Mutating a nanobody against a histidine phosphatase family protein

The target was a histidine phosphatase family protein from Williamsia herbipolensis.

Target sequence: MRFGAESSDLDDRGRRDARTLGESLGAVPDVVLSGPEASVRQTARALGERVHVVPELRSVDLGSWTGRLPEDIPVEALALWFSDVTSTPHGGESVAAFVARVAAWFAHHIGSPAEAPSTPPPPSTVVVVAKPVVQAVVAHLGTAGVAGYFAVDVRPASLHTVSGGIVRAGL

Starting nanobody, numbered sequentially along the chain: QVQLQESGGGLVQPGGSLRLSCAASGSTFSILLMGWYRQAPGKQRELVAAITSSGKTNYADSVKGRFTISRDNAKNTVYLQMNSLKPEDTAVYYCTATGKDLWPMYWGQGTQVTVSS

Folding the sequences together gives this model.
């Protein structure tokens, strides 16, 4: 698997999985929000006709690692990335900055389950994002926060329910 | 889940040697990076050595020439051969493992290494 693979078009397997996910929802959601990546947008269109692209929900900027295999990255750079959430060995976003960007968007638009108000939830909203974005949301909501980012295990094509929305992991 | 079990720590005199081992079990087929970190009392956890599945290695400057990391991919086990040990090598040593999809990162419970006269 190459860094930044979510920017590519869905393959035949990905198109089948997106179709299956859409069928499993049962009812068409009132709102479908999508990260900007090609495969993410294609998945979102399988779930509903009214898709709004949200630039703030883009996957982590991996800078010079984009398009490279993990085996081709110097081991010291990989070790730094996994051990220091503030590092940018690739020249892109740190884990901390990435999680903060995603969390800020959710706080303003979807509300936090940890602080969930007693008010009724908004209309049914499905938010389709790449796997790293799901991981950022789950880490932010967990007790460990950003430090727990790499401990989050997100299954492919999974549904995650948060107050007022559903977050789906990429393939 | 991946579980990591360290062994081989202990008390040793300056100039001595120890060999640490760490075996990974569970869902291990995708492990890319294994490594060793250490933490001395009152200090930040620091990288000691790391090794990829292809055998590429990285060492902290303080251990180069004295420590050798190796792995057995068939057993999902990483080793740290520590020679010419110094009192400043005294720390808890933690094994780590990371998958090819860069998720998740696993840590062992740690094993104590004490270098003292």

All structures and outcomes described here were predicted by computer, and none was measured in the laboratory.

The first trial made Leu33Ile in the binder's CDR1. The starting design, as the incumbent, had no dependable binding geometry, so Leu33 had no assignable contacts. Computed binding went down. The variant's placement was also uncertain, leaving the loss unexplained.

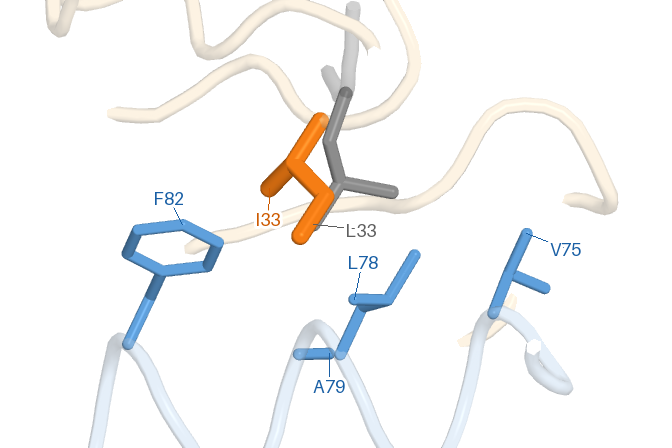
Leu33Ile near target Val75, Leu78, Ala79 and Phe82, with the old side chain gray, the new one orange and target residues blue. In every panel, a dashed line is a polar contact in that particular model; the text counts only contacts that most of the models share.

The second trial combined Leu33Trp + Lys100Phe + Leu102Pro + Pro104Phe, the last three in CDR3, all at positions without established partners. The combination underperformed in silico. It yielded no reliable complex, and no single mutation could be blamed.

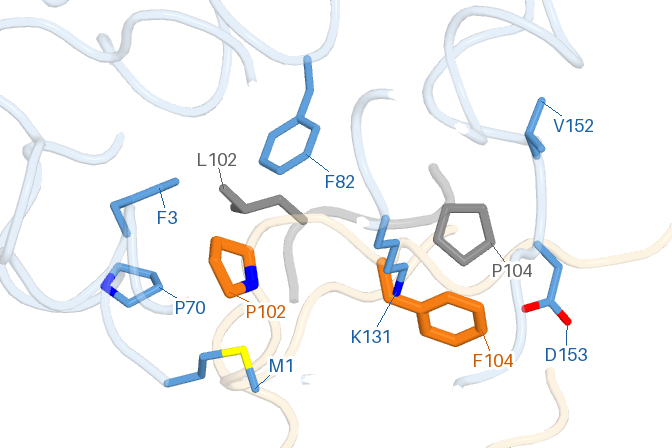
Leu102Pro and Pro104Phe near target Phe3, Pro70, Phe82 and Lys131.

Next, Leu102Met replaced a leucine of unknown contacts with a more flexible hydrophobic residue. The mutation was predicted to be harmless but brought no gain and no settled placement, so it was not kept.

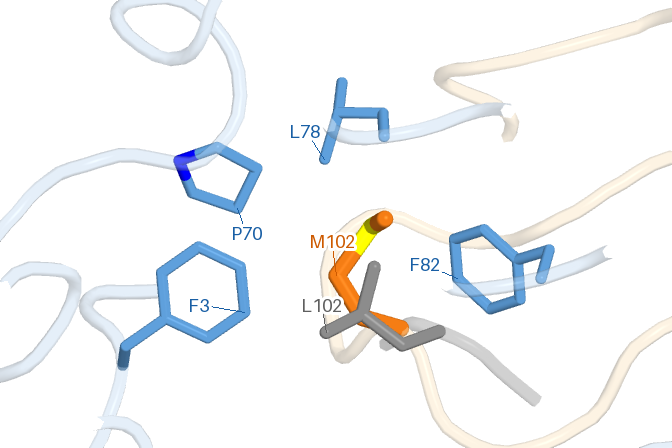
Leu102Met near target Phe3, Pro70, Leu78 and Phe82.

Leu33Ala shortened the CDR1 leucine, whose partners were still undefined, to a methyl group. This variant was predicted to bind worse. Lost hydrophobic surface might have mattered, but there were no trustworthy contacts to show it.

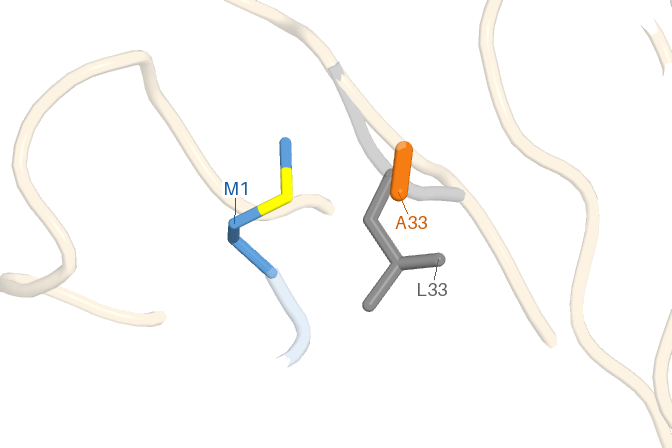
Leu33Ala near target Met1, with the old binder superimposed on the new pose.

Thr98Ser removed a methyl group from a CDR3 residue that likewise had no assigned contacts. Computed binding stayed about level. The complex remained ill defined, and the starting design stayed the incumbent.

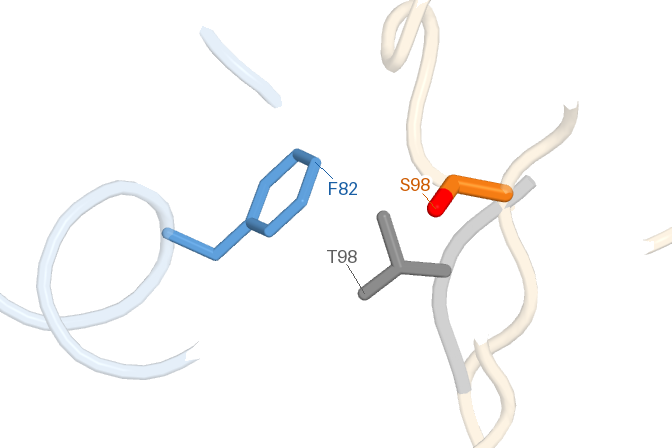
Thr98Ser near target Phe82.

In the sixth trial, Trp103Phe put a smaller aromatic ring in CDR3, where the tryptophan had no known partner. The variant outperformed the start in silico and became the incumbent. The nanobody now took up a credible position, with Phe103 against target Pro132. A compact, wholly nonpolar ring probably fitted there more easily than the bulkier indole.

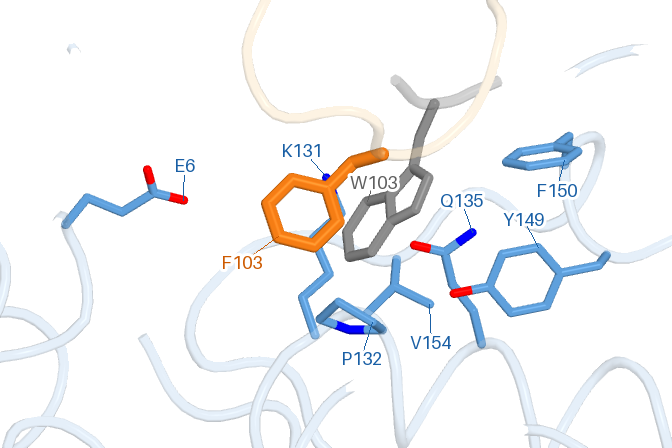
Trp103Phe near target Lys131, Pro132, Gln135 and Tyr149.

Leu102Arg altered a residue that now lay against target Phe3, Trp65 and Phe82. Computed binding fell sharply, and the nanobody could no longer be placed reliably. Burying a charge among these aromatic side chains was probably costly.

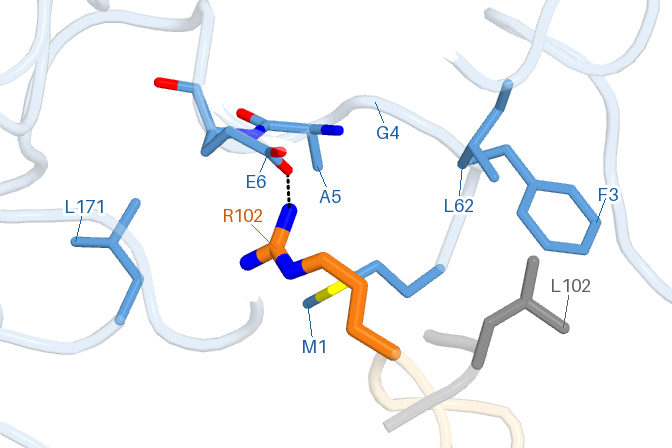
Leu102Arg near target Phe3, Glu6 and Leu62.

Thr98Met lengthened a side chain that rested on target Phe82. It was predicted to be harmful, and the binding geometry became uncertain. Since serine had made little difference, albeit in a poorly defined complex, the position may have had room only for small residues.

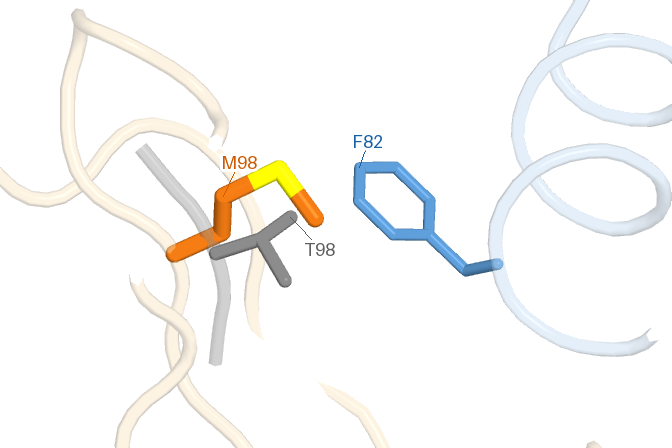
Thr98Met near target Phe82.

Phe103Tyr added a hydroxyl to the ring that touched target Pro132. The variant underperformed in silico and had no dependable placement. Both tyrosine and tryptophan are larger and more polar than phenylalanine, which suggested a snug, nonpolar site.

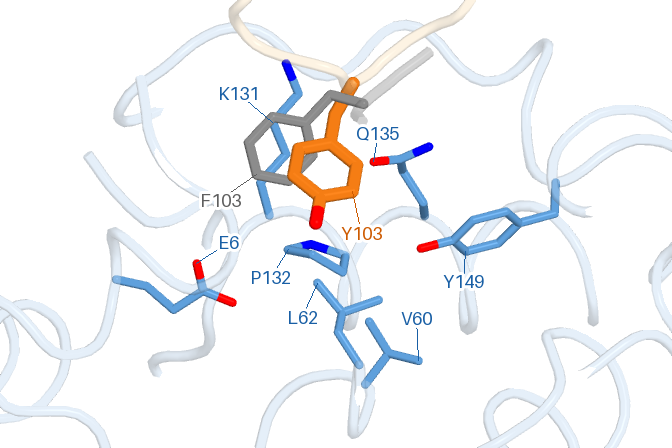
Phe103Tyr near target Val60, Leu62, Pro132 and Tyr149.

The tenth trial, Ser54Arg, changed a CDR2 serine that made no persistent contact with the target. Computed binding went up, and the mutation was carried forward. Arg54 formed a salt bridge with target Asp72, lay along Glu71 and hydrogen-bonded to its backbone. The long, positive side chain apparently reached an acidic patch that serine could not.

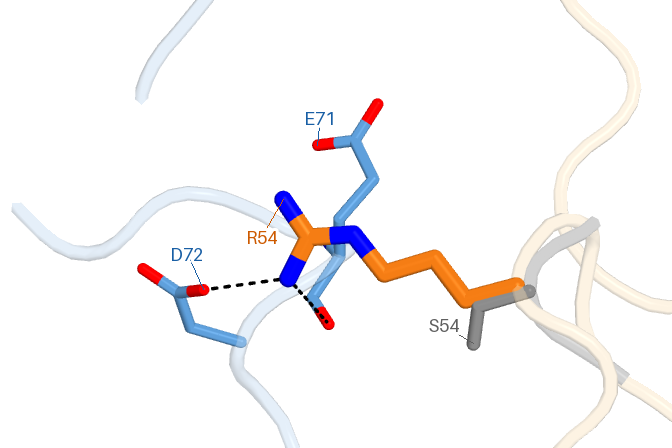
Ser54Arg near target Glu71 and Asp72.

Arg54Phe then put an aromatic ring in place of the arginine that engaged target Glu71 and Asp72. This design was predicted to bind much worse, and no credible complex remained. Phenylalanine could supply neither the charge nor the side-chain hydrogen bond, the likely sources of arginine's advantage.

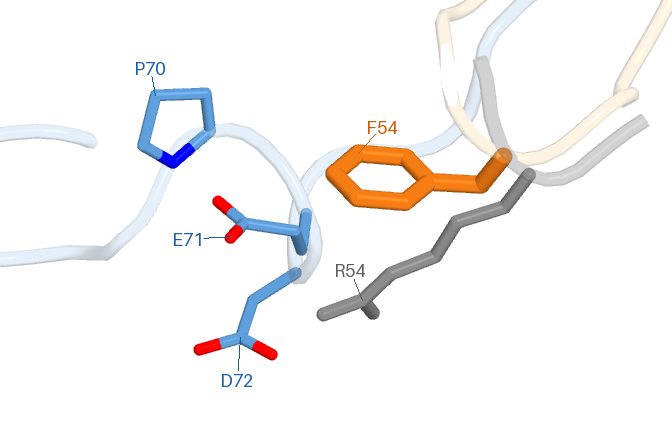
Arg54Phe near target Pro70, Glu71 and Asp72.

Leu33Ile was tried again in the current incumbent, where the leucine touched target Leu78 and Phe82. Computed binding dropped steeply, leaving the nanobody's position in doubt. Isoleucine branches closer to the backbone than leucine and may have fitted poorly in this background.

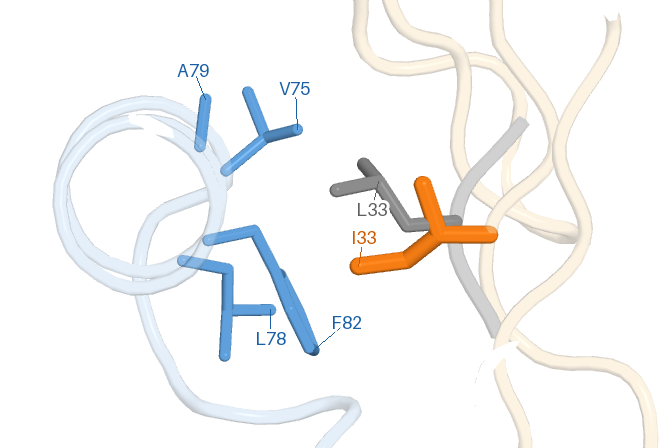
Leu33Ile near target Val75, Leu78, Ala79 and Phe82.

The thirteenth trial combined Leu33Pro + Asn58Tyr + Leu102Gly + Tyr106Ile. Binder Leu33 had contacted target Leu78 and Phe82, while Asn58, in CDR2, had met Val75 and Glu76. Leu102 had nestled among target Phe3, Trp65, Trp81 and Phe82, and Tyr106 had grazed Asp153. The set was predicted to be very harmful and gave no reliable complex. Stripping away the Leu102 side chain was a plausible cause, but the mutations were not separated.

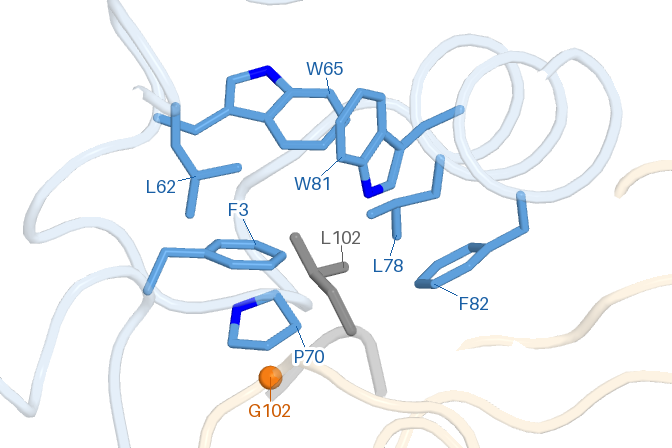
Leu102Gly near target Phe3, Trp65, Trp81 and Phe82.

Another combination followed, Leu33Ile + Asn58Leu + Pro104Asn + Met105Leu. Binder Leu33 and Asn58 had the contacts just described, and Pro104 lay against target Asp153. Met105 touched target Phe82 and Phe150 and shared a backbone hydrogen bond with the latter. The variant outperformed the incumbent in silico by a wide margin, and all four mutations were kept.

Asn104 now hydrogen-bonded to target Lys131 and to the backbone of Phe150 and Val152, which proline could not do. Leu105 retained the Phe82 contact and the backbone bond, Leu58 still met target Val75 and Glu76, and Ile33 touched only Leu78. Elsewhere, binder Leu102 gained a contact with target Leu78 and a backbone hydrogen bond to Trp81, while binder Leu32, Tyr37 and Lys56 lost contacts with target Leu78, Ser83 and Val75, respectively. The Asn104 bonds offered an attractive explanation, but no variant isolated them. Leu33Ile, twice unfavorable alone, was either suited to the new background or outweighed by its companions.

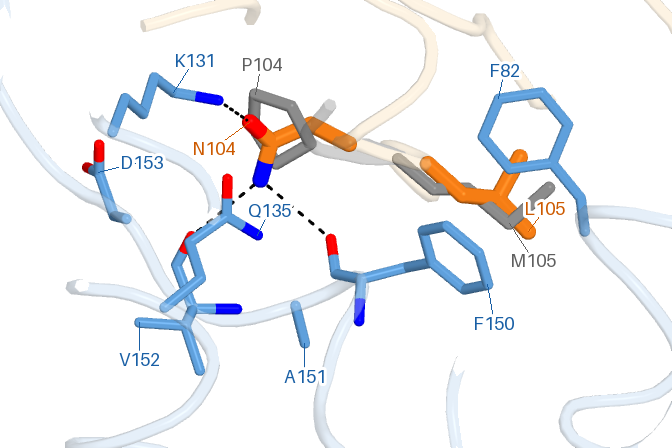
Pro104Asn and Met105Leu near target Phe82, Lys131, Phe150 and Val152.

Gly99Thr added a side chain at a CDR3 position with no lasting target contact. It was predicted to be helpful and joined the incumbent. Thr99 itself only brushed target Phe82, but binder Leu32 regained target Leu78, and binder Leu102 exchanged Leu78 for Leu62. The benefit may have been indirect, with threonine restricting a loop that glycine had left flexible.

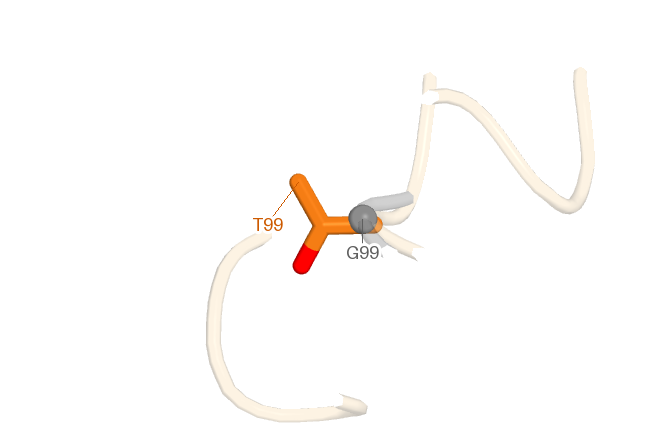
Gly99Thr, with no target residue close enough to be drawn.

Leu102Tyr enlarged a residue that contacted target Phe3, Leu62, Trp65 and Phe82 and hydrogen-bonded through its backbone to Trp81. Computed binding went down. Tyr102 kept the Phe3, Trp65 and Trp81 interactions, reached target Pro70, Ile73 and Leu78, and hydrogen-bonded to the Pro70 backbone, but it gave up Leu62 and Phe82. Binder Phe103 gained target Trp81, while binder Leu32 lost target Leu78. The new contacts apparently did not make up for leucine's fit in the hydrophobic pocket.

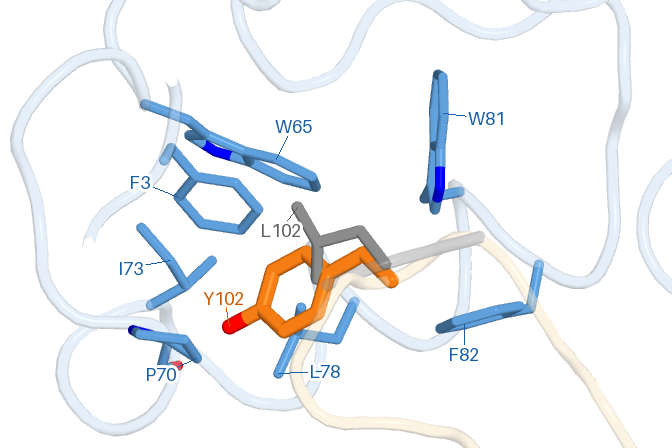
Leu102Tyr near target Phe3, Trp65, Pro70, Ile73 and Leu78.

Asp101Ile replaced the CDR3 aspartate that formed a salt bridge with target Lys131. The variant was predicted to bind far worse. Ile101 touched target Met1 instead, binder Leu102 traded target Leu62 and Trp65 for Leu78, and binder Leu32 lost target Leu78. The salt bridge had probably both attracted the target and helped to seat the neighboring leucine.

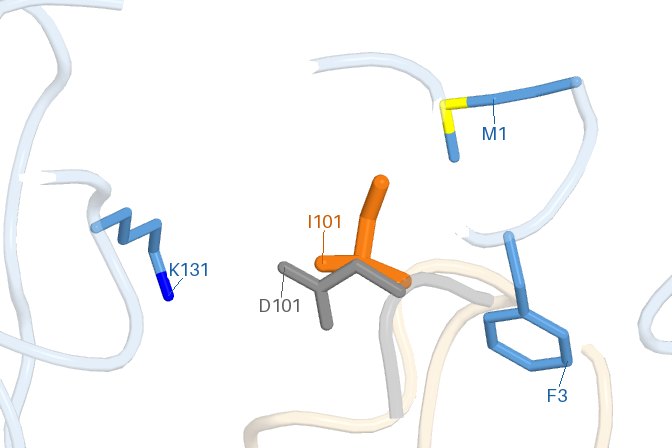
Asp101Ile near target Met1, Phe3 and Lys131.

The best design overall came from the fifteenth trial and carried Leu33Ile + Ser54Arg + Asn58Leu + Gly99Thr + Trp103Phe + Pro104Asn + Met105Leu. It had a confidently modelled interface and was predicted to bind far better than the start.

Final sequence: QVQLQESGGGLVQPGGSLRLSCAASGSTFSILIMGWYRQAPGKQRELVAAITSRGKTLYADSVKGRFTISRDNAKNTVYLQMNSLKPEDTAVYYCTATTKDLFNLYWGQGTQVTVSS

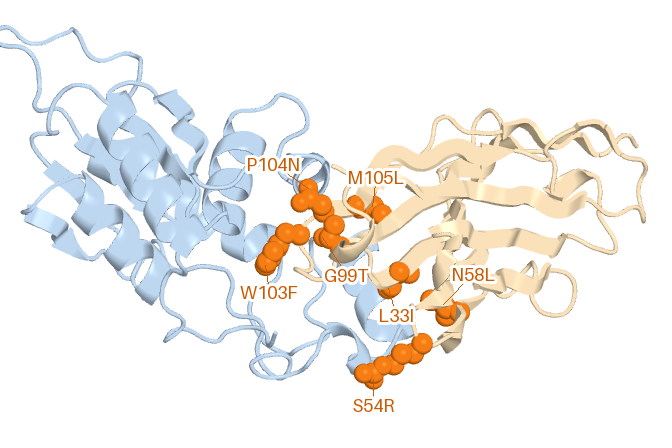
The whole final complex, with the target pale blue, the binder pale orange and side chains that differ from the start as orange spheres.

For this target, the predictions favored a CDR3 with two hydrophobic anchors. Binder Leu102 sat among target Phe3, Leu62, Trp65 and Phe82, while binder Phe103 met target Val60, Pro132 and Tyr149 and made a backbone hydrogen bond to Gln135. Polar interactions flanked them: binder Asp101 and Asn104 engaged target Lys131, and Asn104 and Leu105 bonded to the target backbone at Phe150, with Asn104 also reaching Val152. The acidic target residues Glu71 and Asp72 were matched by positive binder side chains, Lys100 and Arg54 respectively. Binder Leu32, Ile33, Thr52 and Leu58 covered the largely nonpolar surface around target Val75 and Leu78. A small residue at binder position 98, beside target Phe82, and threonine rather than glycine at 99 completed the preferred pattern.

The predictions disfavored arginine or tyrosine at binder position 102, rings larger than phenylalanine's at 103, a long side chain at 98, and hydrophobic replacements for the charges at 54 and 101. Position 33 called for caution, since every lone substitution for its leucine lowered computed binding and isoleucine entered the design only alongside other mutations.